# Antibody mutations at a mixed-charge site on a LuxR-type helix-turn-helix protein

This site asks a binder to meet opposite charges within one footprint. Lysines and arginines line one side and carboxylates the other, with small nonpolar patches among them. Burying a charge costs hydration, which a well-placed partner must repay. The target is an HTH luxR-type domain-containing protein from the Terrabacteria group, and the binder is an antibody Fv. All structures and outcomes here are computed rather than measured, so the predicted effects on binding may be mistaken.

Target sequence: MLLAALESNSAQARRPPPEPLSPQEQRVMRLLVAGRSNAEIAGELVVSPNTVKTHVKNIYRKLAVATRDELRTAVRELNLR

Starting antibody: VH: QVQLQQSDAELVKPGASVKISCKASGYTLTYKSIHWVKQKPEQGLEWIGYIILRNDITKYNEKFKGKATLTADKSSSTAYMQLNSLTSEDSAVYFCKMSGGGYWGQGTTLTVSS VL: DIVMTQSQKFMSTSLGNRVSVTCKASQNVDDDFAWFQQKPGQSPKTLIYSADTRASGVPDRFTGSGSGTDFTLTINNVQSEDLAEYFCQQLNTSPRTFGGGTKLEIK

Numbering runs sequentially along each chain. Antibody residues are labeled heavy or light, and unlabeled residues belong to the target. The starting antibody faces Lys53, Lys57 and Arg68 with light-chain aspartates, and Asp69, Glu70 and Glu77 mainly with its heavy chain. It serves as the first lead, and each design is made from and compared with the current lead.

## Design 1

The combination of heavy Y31D with light D31N, T53D and R96Y is computed to be unfavorable. In CDR-H1, heavy Tyr31 packs against Thr73, Ala74, Glu77 and Leu78 and hydrogen-bonds to Glu77, whereas aspartate keeps no steady contact. Light Asn31 gives up packing on Lys53, light Asp53 gains a salt bridge to it, and light Tyr96 replaces a salt bridge to Asp69 with a hydrogen bond and packing. The pose shifts, and the lost heavy-chain ring may outweigh the gains.

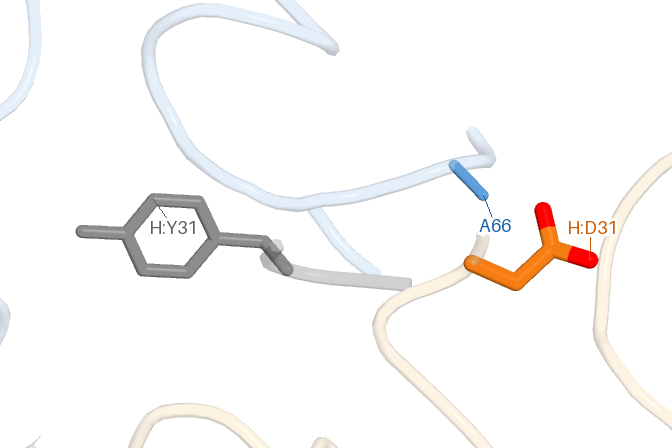
Heavy Y31D near Ala66, with the old binder laid onto the new pose; in close-ups the old side chain is gray, the new one orange and the target blue. Here and below, any dashes link polar atoms that lie close in one sampled model; a bond that most other predictions lack is treated as absent in the text.

## Design 2

Heavy S99T with light D31L, D32N and D52E is also computed to be unfavorable. Heavy Thr99 keeps the hydrogen bond to Glu70, and light Leu31 still packs on Lys53. However, neutral light Asn32 in CDR-L1 loses the salt bridge to Arg68, and the longer light Glu52 in CDR-L2 loses those to Lys53 and Lys57. Carboxylate placement seems to matter as well as charge.

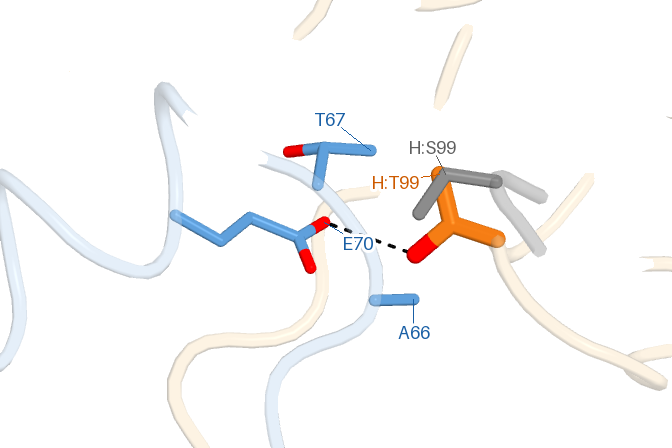
Heavy S99T with Ala66, Thr67 and Glu70.

## Design 3

Pairing heavy G100R with light D30E is computed to be strongly unfavorable, and no reliable pose emerges. In the current lead, heavy Gly100 of CDR-H3 only grazes Ala66, while light Asp30 packs on Ser37 and Asn38, hydrogen-bonds to the Asn38 backbone and pairs with Arg68. An extra methylene could upset that network, but the two mutations are not separated.

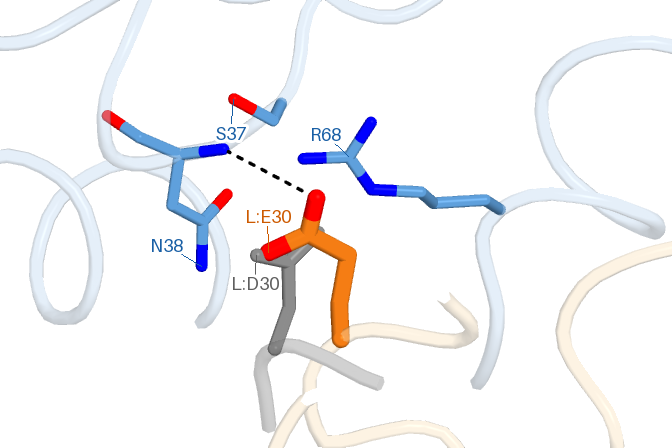
Light D30E with Ser37, Asn38 and Arg68.

## Design 4

Heavy Y31K, Y50Q, R54K and G100M together are computed to be strongly unfavorable. They remove the heavy Tyr31 ring and the CDR-H2 ring that rests on Asp69, and alter the salt-bridge partner of Glu77. Flexible chains may replace aromatic surfaces poorly, although the pose is too uncertain to show this.

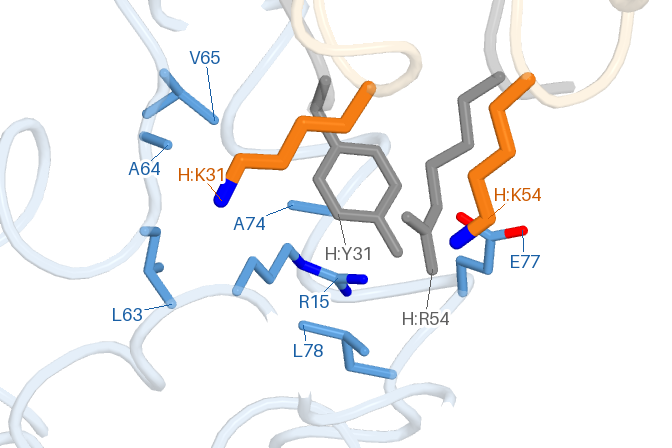
Heavy Y31K and R54K laid onto the earlier pose, near Arg15, Val65, Ala74, Glu77 and Leu78.

## Design 5

For heavy L29W, S33K, R54T and I57Q, the computed effect is strongly unfavorable, again without a dependable pose. Heavy Leu29 and Ile57 are marginal contacts in the current lead, but heavy Ser33 of CDR-H1 holds Glu70 through both backbone and side chain. Lysine may be too long there despite its complementary charge, and heavy Thr54 cannot form a salt bridge with Glu77.

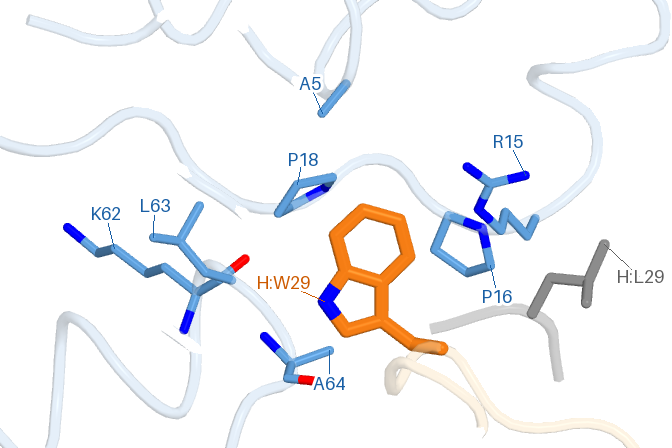
Heavy L29W laid onto the earlier pose, near Arg15, Pro16, Pro18 and Leu63.

## Design 6

Heavy L29R with I52M is computed to be favorable and becomes the current lead. In CDR-H2, heavy Met52 retains the isoleucine's packing on Thr73 and also reaches Glu70, plausibly because its unbranched chain follows the helix surface. Heavy Arg29 loses a faint contact with Arg15, and heavy Lys32 leaves Ala64 and Val65. Methionine supplies the visible gain, though it is not tested alone.

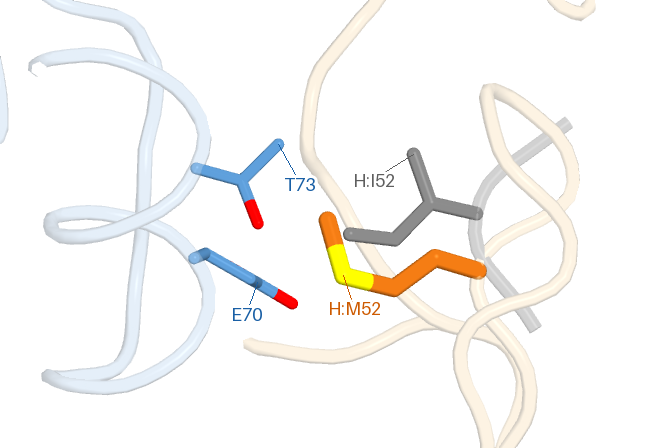
Heavy I52M with Glu70 and Thr73.

## Design 7

Adding heavy T28E and M52K is computed to be strongly unfavorable, leaving the pose unresolved. Heavy Thr28 has no steady contact to lose. Lysine at heavy position 52 puts a charge where methionine packs on Glu70 and Thr73, and the nearby acids may not repay its burial.

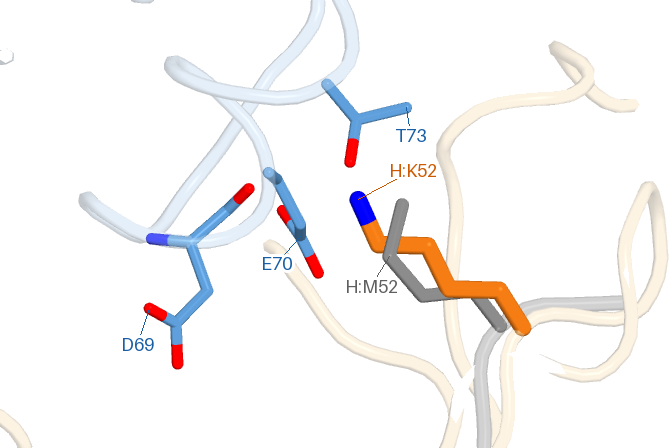
Heavy M52K laid onto the earlier pose, with Asp69, Glu70 and Thr73.

## Design 8

Heavy S33R with light N92P is likewise computed to be strongly unfavorable, with no trustworthy pose. Arginine may crowd the spot where heavy Ser33 hydrogen-bonds to Glu70. Light Asn92 only brushes Arg68, but proline could also distort CDR-L3.

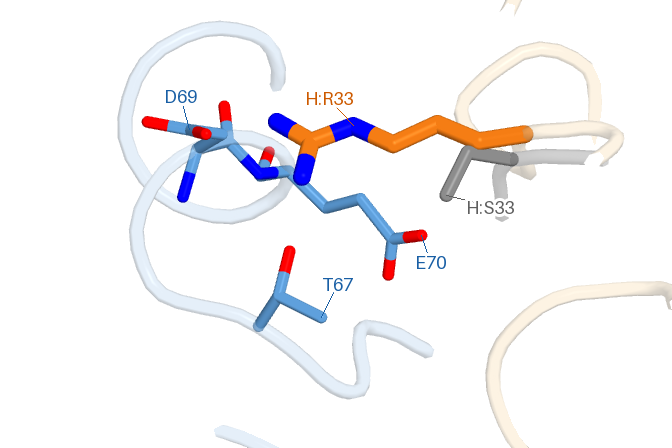
Heavy S33R laid onto the earlier pose, with Thr67, Asp69 and Glu70.

## Design 9

The aromatic pair heavy Y31F and R54Y is computed to be unfavorable. Heavy Phe31 preserves most of the tyrosine's packing but loses Val65. Heavy Tyr54 packs on Leu2 in place of the arginine's salt bridge to Glu77, and light Asp52 loses its bridge to Lys53. The new packing apparently does not cover these losses.

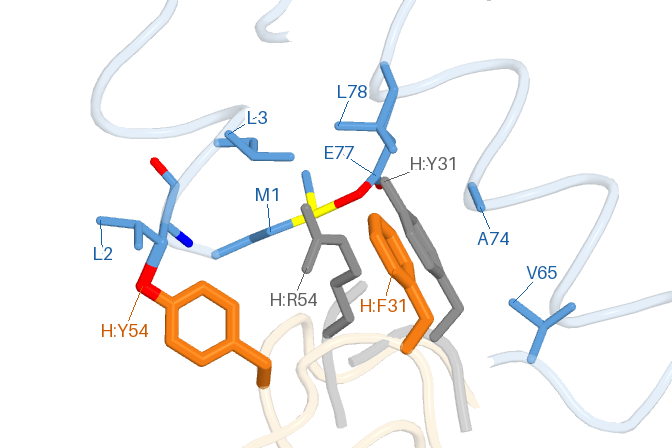
Heavy Y31F and R54Y with Leu2, Val65, Ala74, Glu77 and Leu78.

## Design 10

With heavy Y50L and light N92A, the computed result is unfavorable. Heavy Tyr50 packs on and hydrogen-bonds to Asp69, while leucine, shorter and lacking a hydroxyl, makes no steady contact. Light Ala92 drops a marginal contact with Arg68. New packing by heavy Lys59 on Asp69 seems insufficient compensation.

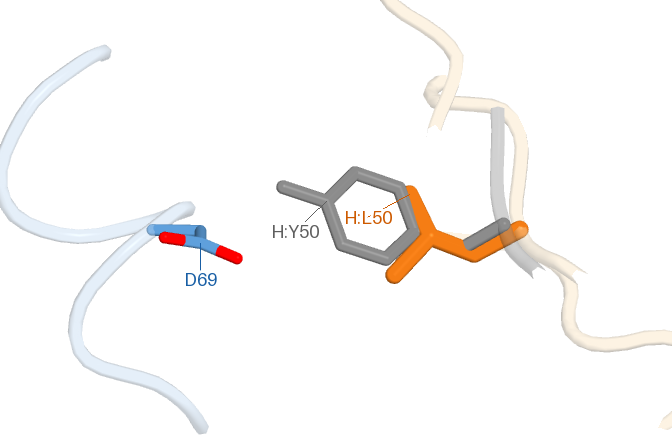
Heavy Y50L with Asp69.

## Design 11

Heavy Y31R and K32R with light D32S and D52R are computed to be strongly unfavorable, and no pose is credible. Besides replacing heavy Tyr31 and the lysine that packs on Glu70, they remove the acidic partners of Arg68 and Lys53. Light Arg52 would face a basic patch, making repulsion a likely contributor.

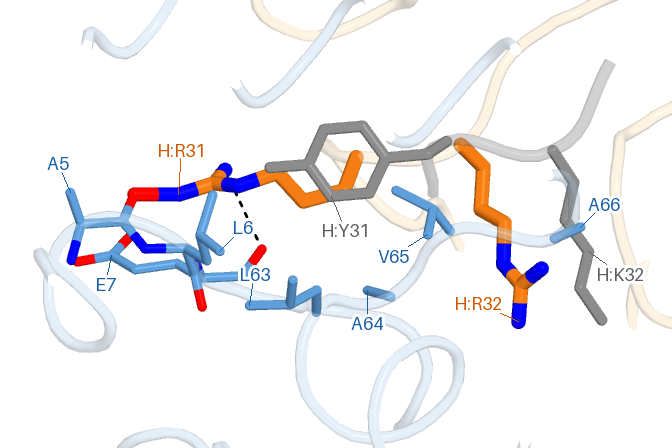
Heavy Y31R and K32R near Leu63, Ala64, Val65 and Ala66.

## Design 12

Heavy R29G with Y31R is computed to be strongly unfavorable. Neither residue at heavy position 29 makes a steady contact. Heavy Arg31 packs only on Ala64, abandoning the tyrosine's patch from Val65 to Leu78. The shifted pose gains contacts to Glu70 and Thr73 but loses the heavy Ser33 backbone bond and the heavy Arg54 salt bridge. The ring may help position the whole loop.

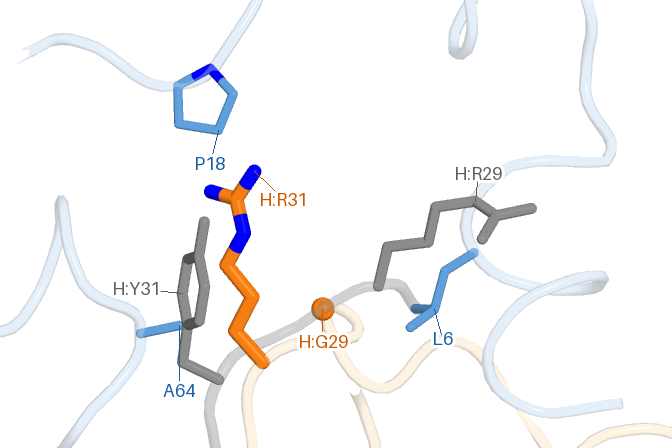
Heavy Y31R and R29G with Leu6, Pro18 and Ala64, the old binder laid onto the new pose.

## Design 13

Combining heavy S33N, S99L and G100E with light N28S is computed to be strongly unfavorable. Heavy Asn33 hydrogen-bonds to Glu70 and the Ala64 backbone, but heavy Leu99 trades its bond to Glu70 for packing on Ala66. Heavy Glu100 and light Ser28 lose faint contacts. The pose shifts and heavy Tyr31 loses much of its packing, suggesting that larger residues around Glu70 displace the heavy chain.

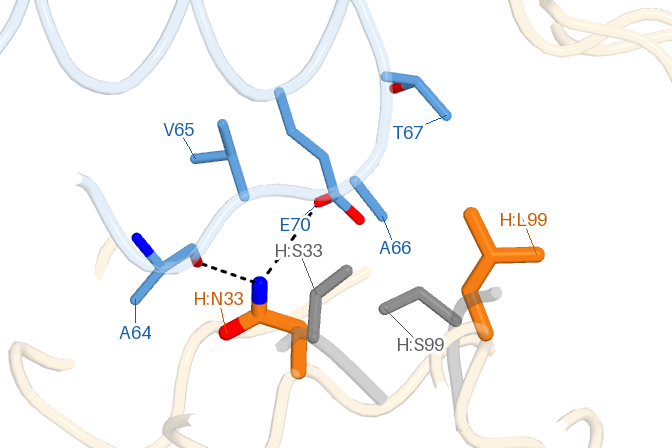
Heavy S33N and S99L with Ala64, Ala66 and Glu70, the old binder laid onto the new pose.

## Design 14

Heavy T30S with light R96Y is computed to be favorable, and both are carried forward. Heavy Ser30 gives up a slight contact with Ala64. In CDR-L3, light Tyr96 hydrogen-bonds to Asp69 in place of a salt bridge, while the pose shifts and heavy Tyr31 leaves Val65. These contacts do not explain the gain. R96Y also appears in design 1, so its effect may depend on the accompanying mutations.

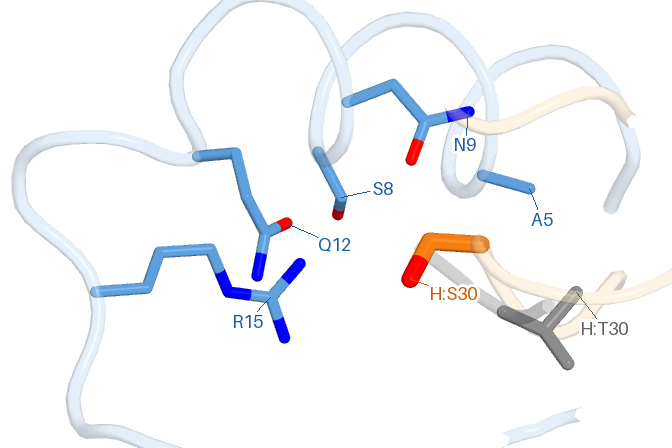
Heavy T30S near Ser8, Asn9, Gln12 and Arg15, with the old binder laid onto the new pose.

## Design 15

The set of heavy Y27R, Y50H and R54K with light D52A is computed to be unfavorable. Heavy position 27 remains out of steady contact. In a shifted pose, heavy His50 only skims Asp69, heavy Lys54 loses the salt bridge to Glu77, and light Ala52 cannot pair with Lys53. The cost is probably shared.

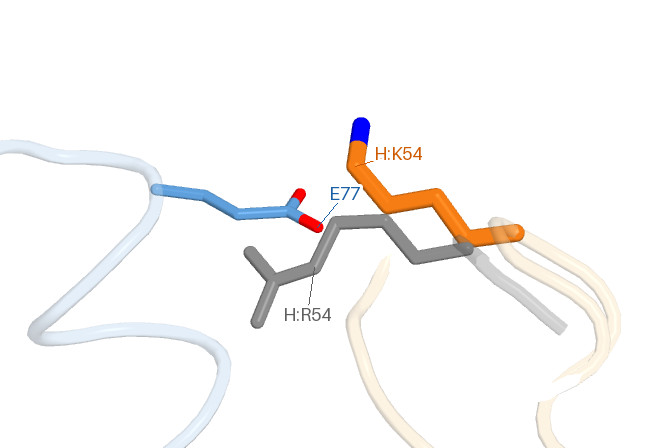
Heavy R54K with Glu77, the old binder laid onto the new pose.

## Design 16

Heavy K59G with light L91H is computed to be roughly neutral and is not retained. Glycine removes a CDR-H2 salt bridge to Asp69, while light His91 packs on Thr67, which leucine hardly reaches. The pose shifts and heavy Tyr31 regains Val65, so gains and losses may cancel.

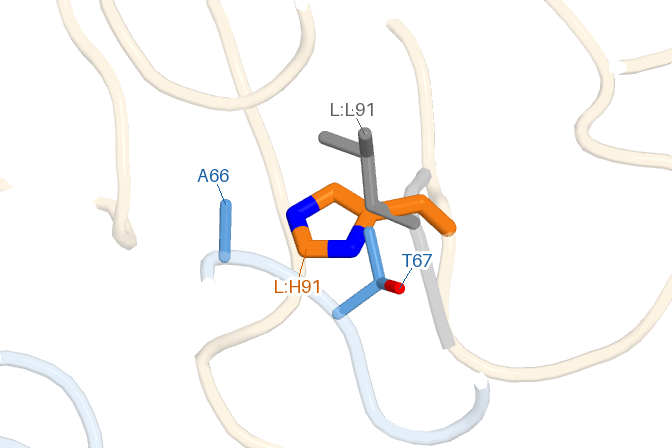
Light L91H with Ala66 and Thr67.

## Design 17

Heavy K32H, N55S and G100R with light A51S are computed to be favorable and give a new lead. Heavy Arg100 packs along Arg61, Ala64 and Val65 and hydrogen-bonds to the Val65 backbone, reaching surface that glycine cannot. Light Ser51 adds a hydrogen bond to Lys53, heavy Ser55 keeps one to Glu77, and heavy His32 makes no steady contact. In the shifted pose, heavy His35 bonds to Glu70 and light Ser50 packs on Lys57, while heavy Arg54 loses its bridge to Glu77.

No mutation can take sole credit. G100R also occurs in design 3, suggesting that light D30E or the earlier background causes that result.

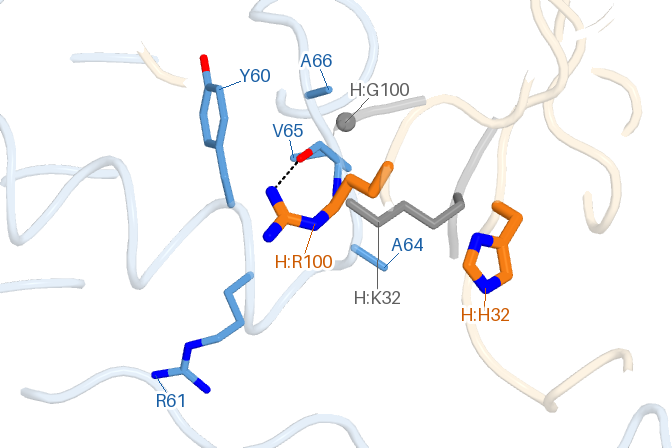
Heavy G100R and K32H with Tyr60, Arg61, Ala64, Val65 and Ala66, the old binder laid onto the new pose.

## The final design and what the site favors

Design 17 is the best overall, computed to be far more favorable than the start and with a confidently predicted interface. It carries heavy L29R, T30S, K32H, I52M, N55S and G100R, and light A51S and R96Y.

Final antibody: VH: QVQLQQSDAELVKPGASVKISCKASGYTRSYHSIHWVKQKPEQGLEWIGYIMLRSDITKYNEKFKGKATLTADKSSSTAYMQLNSLTSEDSAVYFCKMSRGGYWGQGTTLTVSS VL: DIVMTQSQKFMSTSLGNRVSVTCKASQNVDDDFAWFQQKPGQSPKTLIYSSDTRASGVPDRFTGSGSGTDFTLTINNVQSEDLAEYFCQQLNTSPYTFGGGTKLEIK

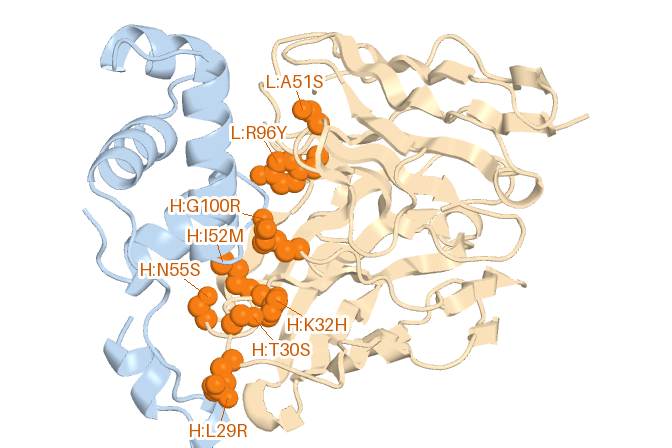
The final complex, with the target pale blue, the binder pale orange and side chains that differ from the start as orange spheres.

Because mutations always arrive in groups, preferences at single positions are inferences. On the basic side, the predictions favor aspartates at light positions 30 and 32 for Arg68 and at light 52 for Lys53 and Lys57, supported by a small hydroxyl at light 51.

On the acidic side, they favor neutral hydrogen-bond donors: heavy Ser33, His35 and Ser99 for Glu70, heavy Ser55 for Glu77, and light Tyr96 for Asp69. Packing comes from heavy Tyr50 on Asp69 and Glu70, heavy Met52 on Thr73, heavy Arg100 on Arg61, Ala64 and Val65, and heavy Tyr31, which finally rests only on Leu78. The salt bridges from heavy positions 54 and 59 appear more negotiable.

The predictions argue against replacing heavy Tyr31 or Tyr50, enlarging heavy Ser33, placing lysine at heavy 52, and lengthening, neutralizing or reversing the light-chain aspartates at 30, 32 and 52. A complementary charge appears useful here only when its side chain also fits.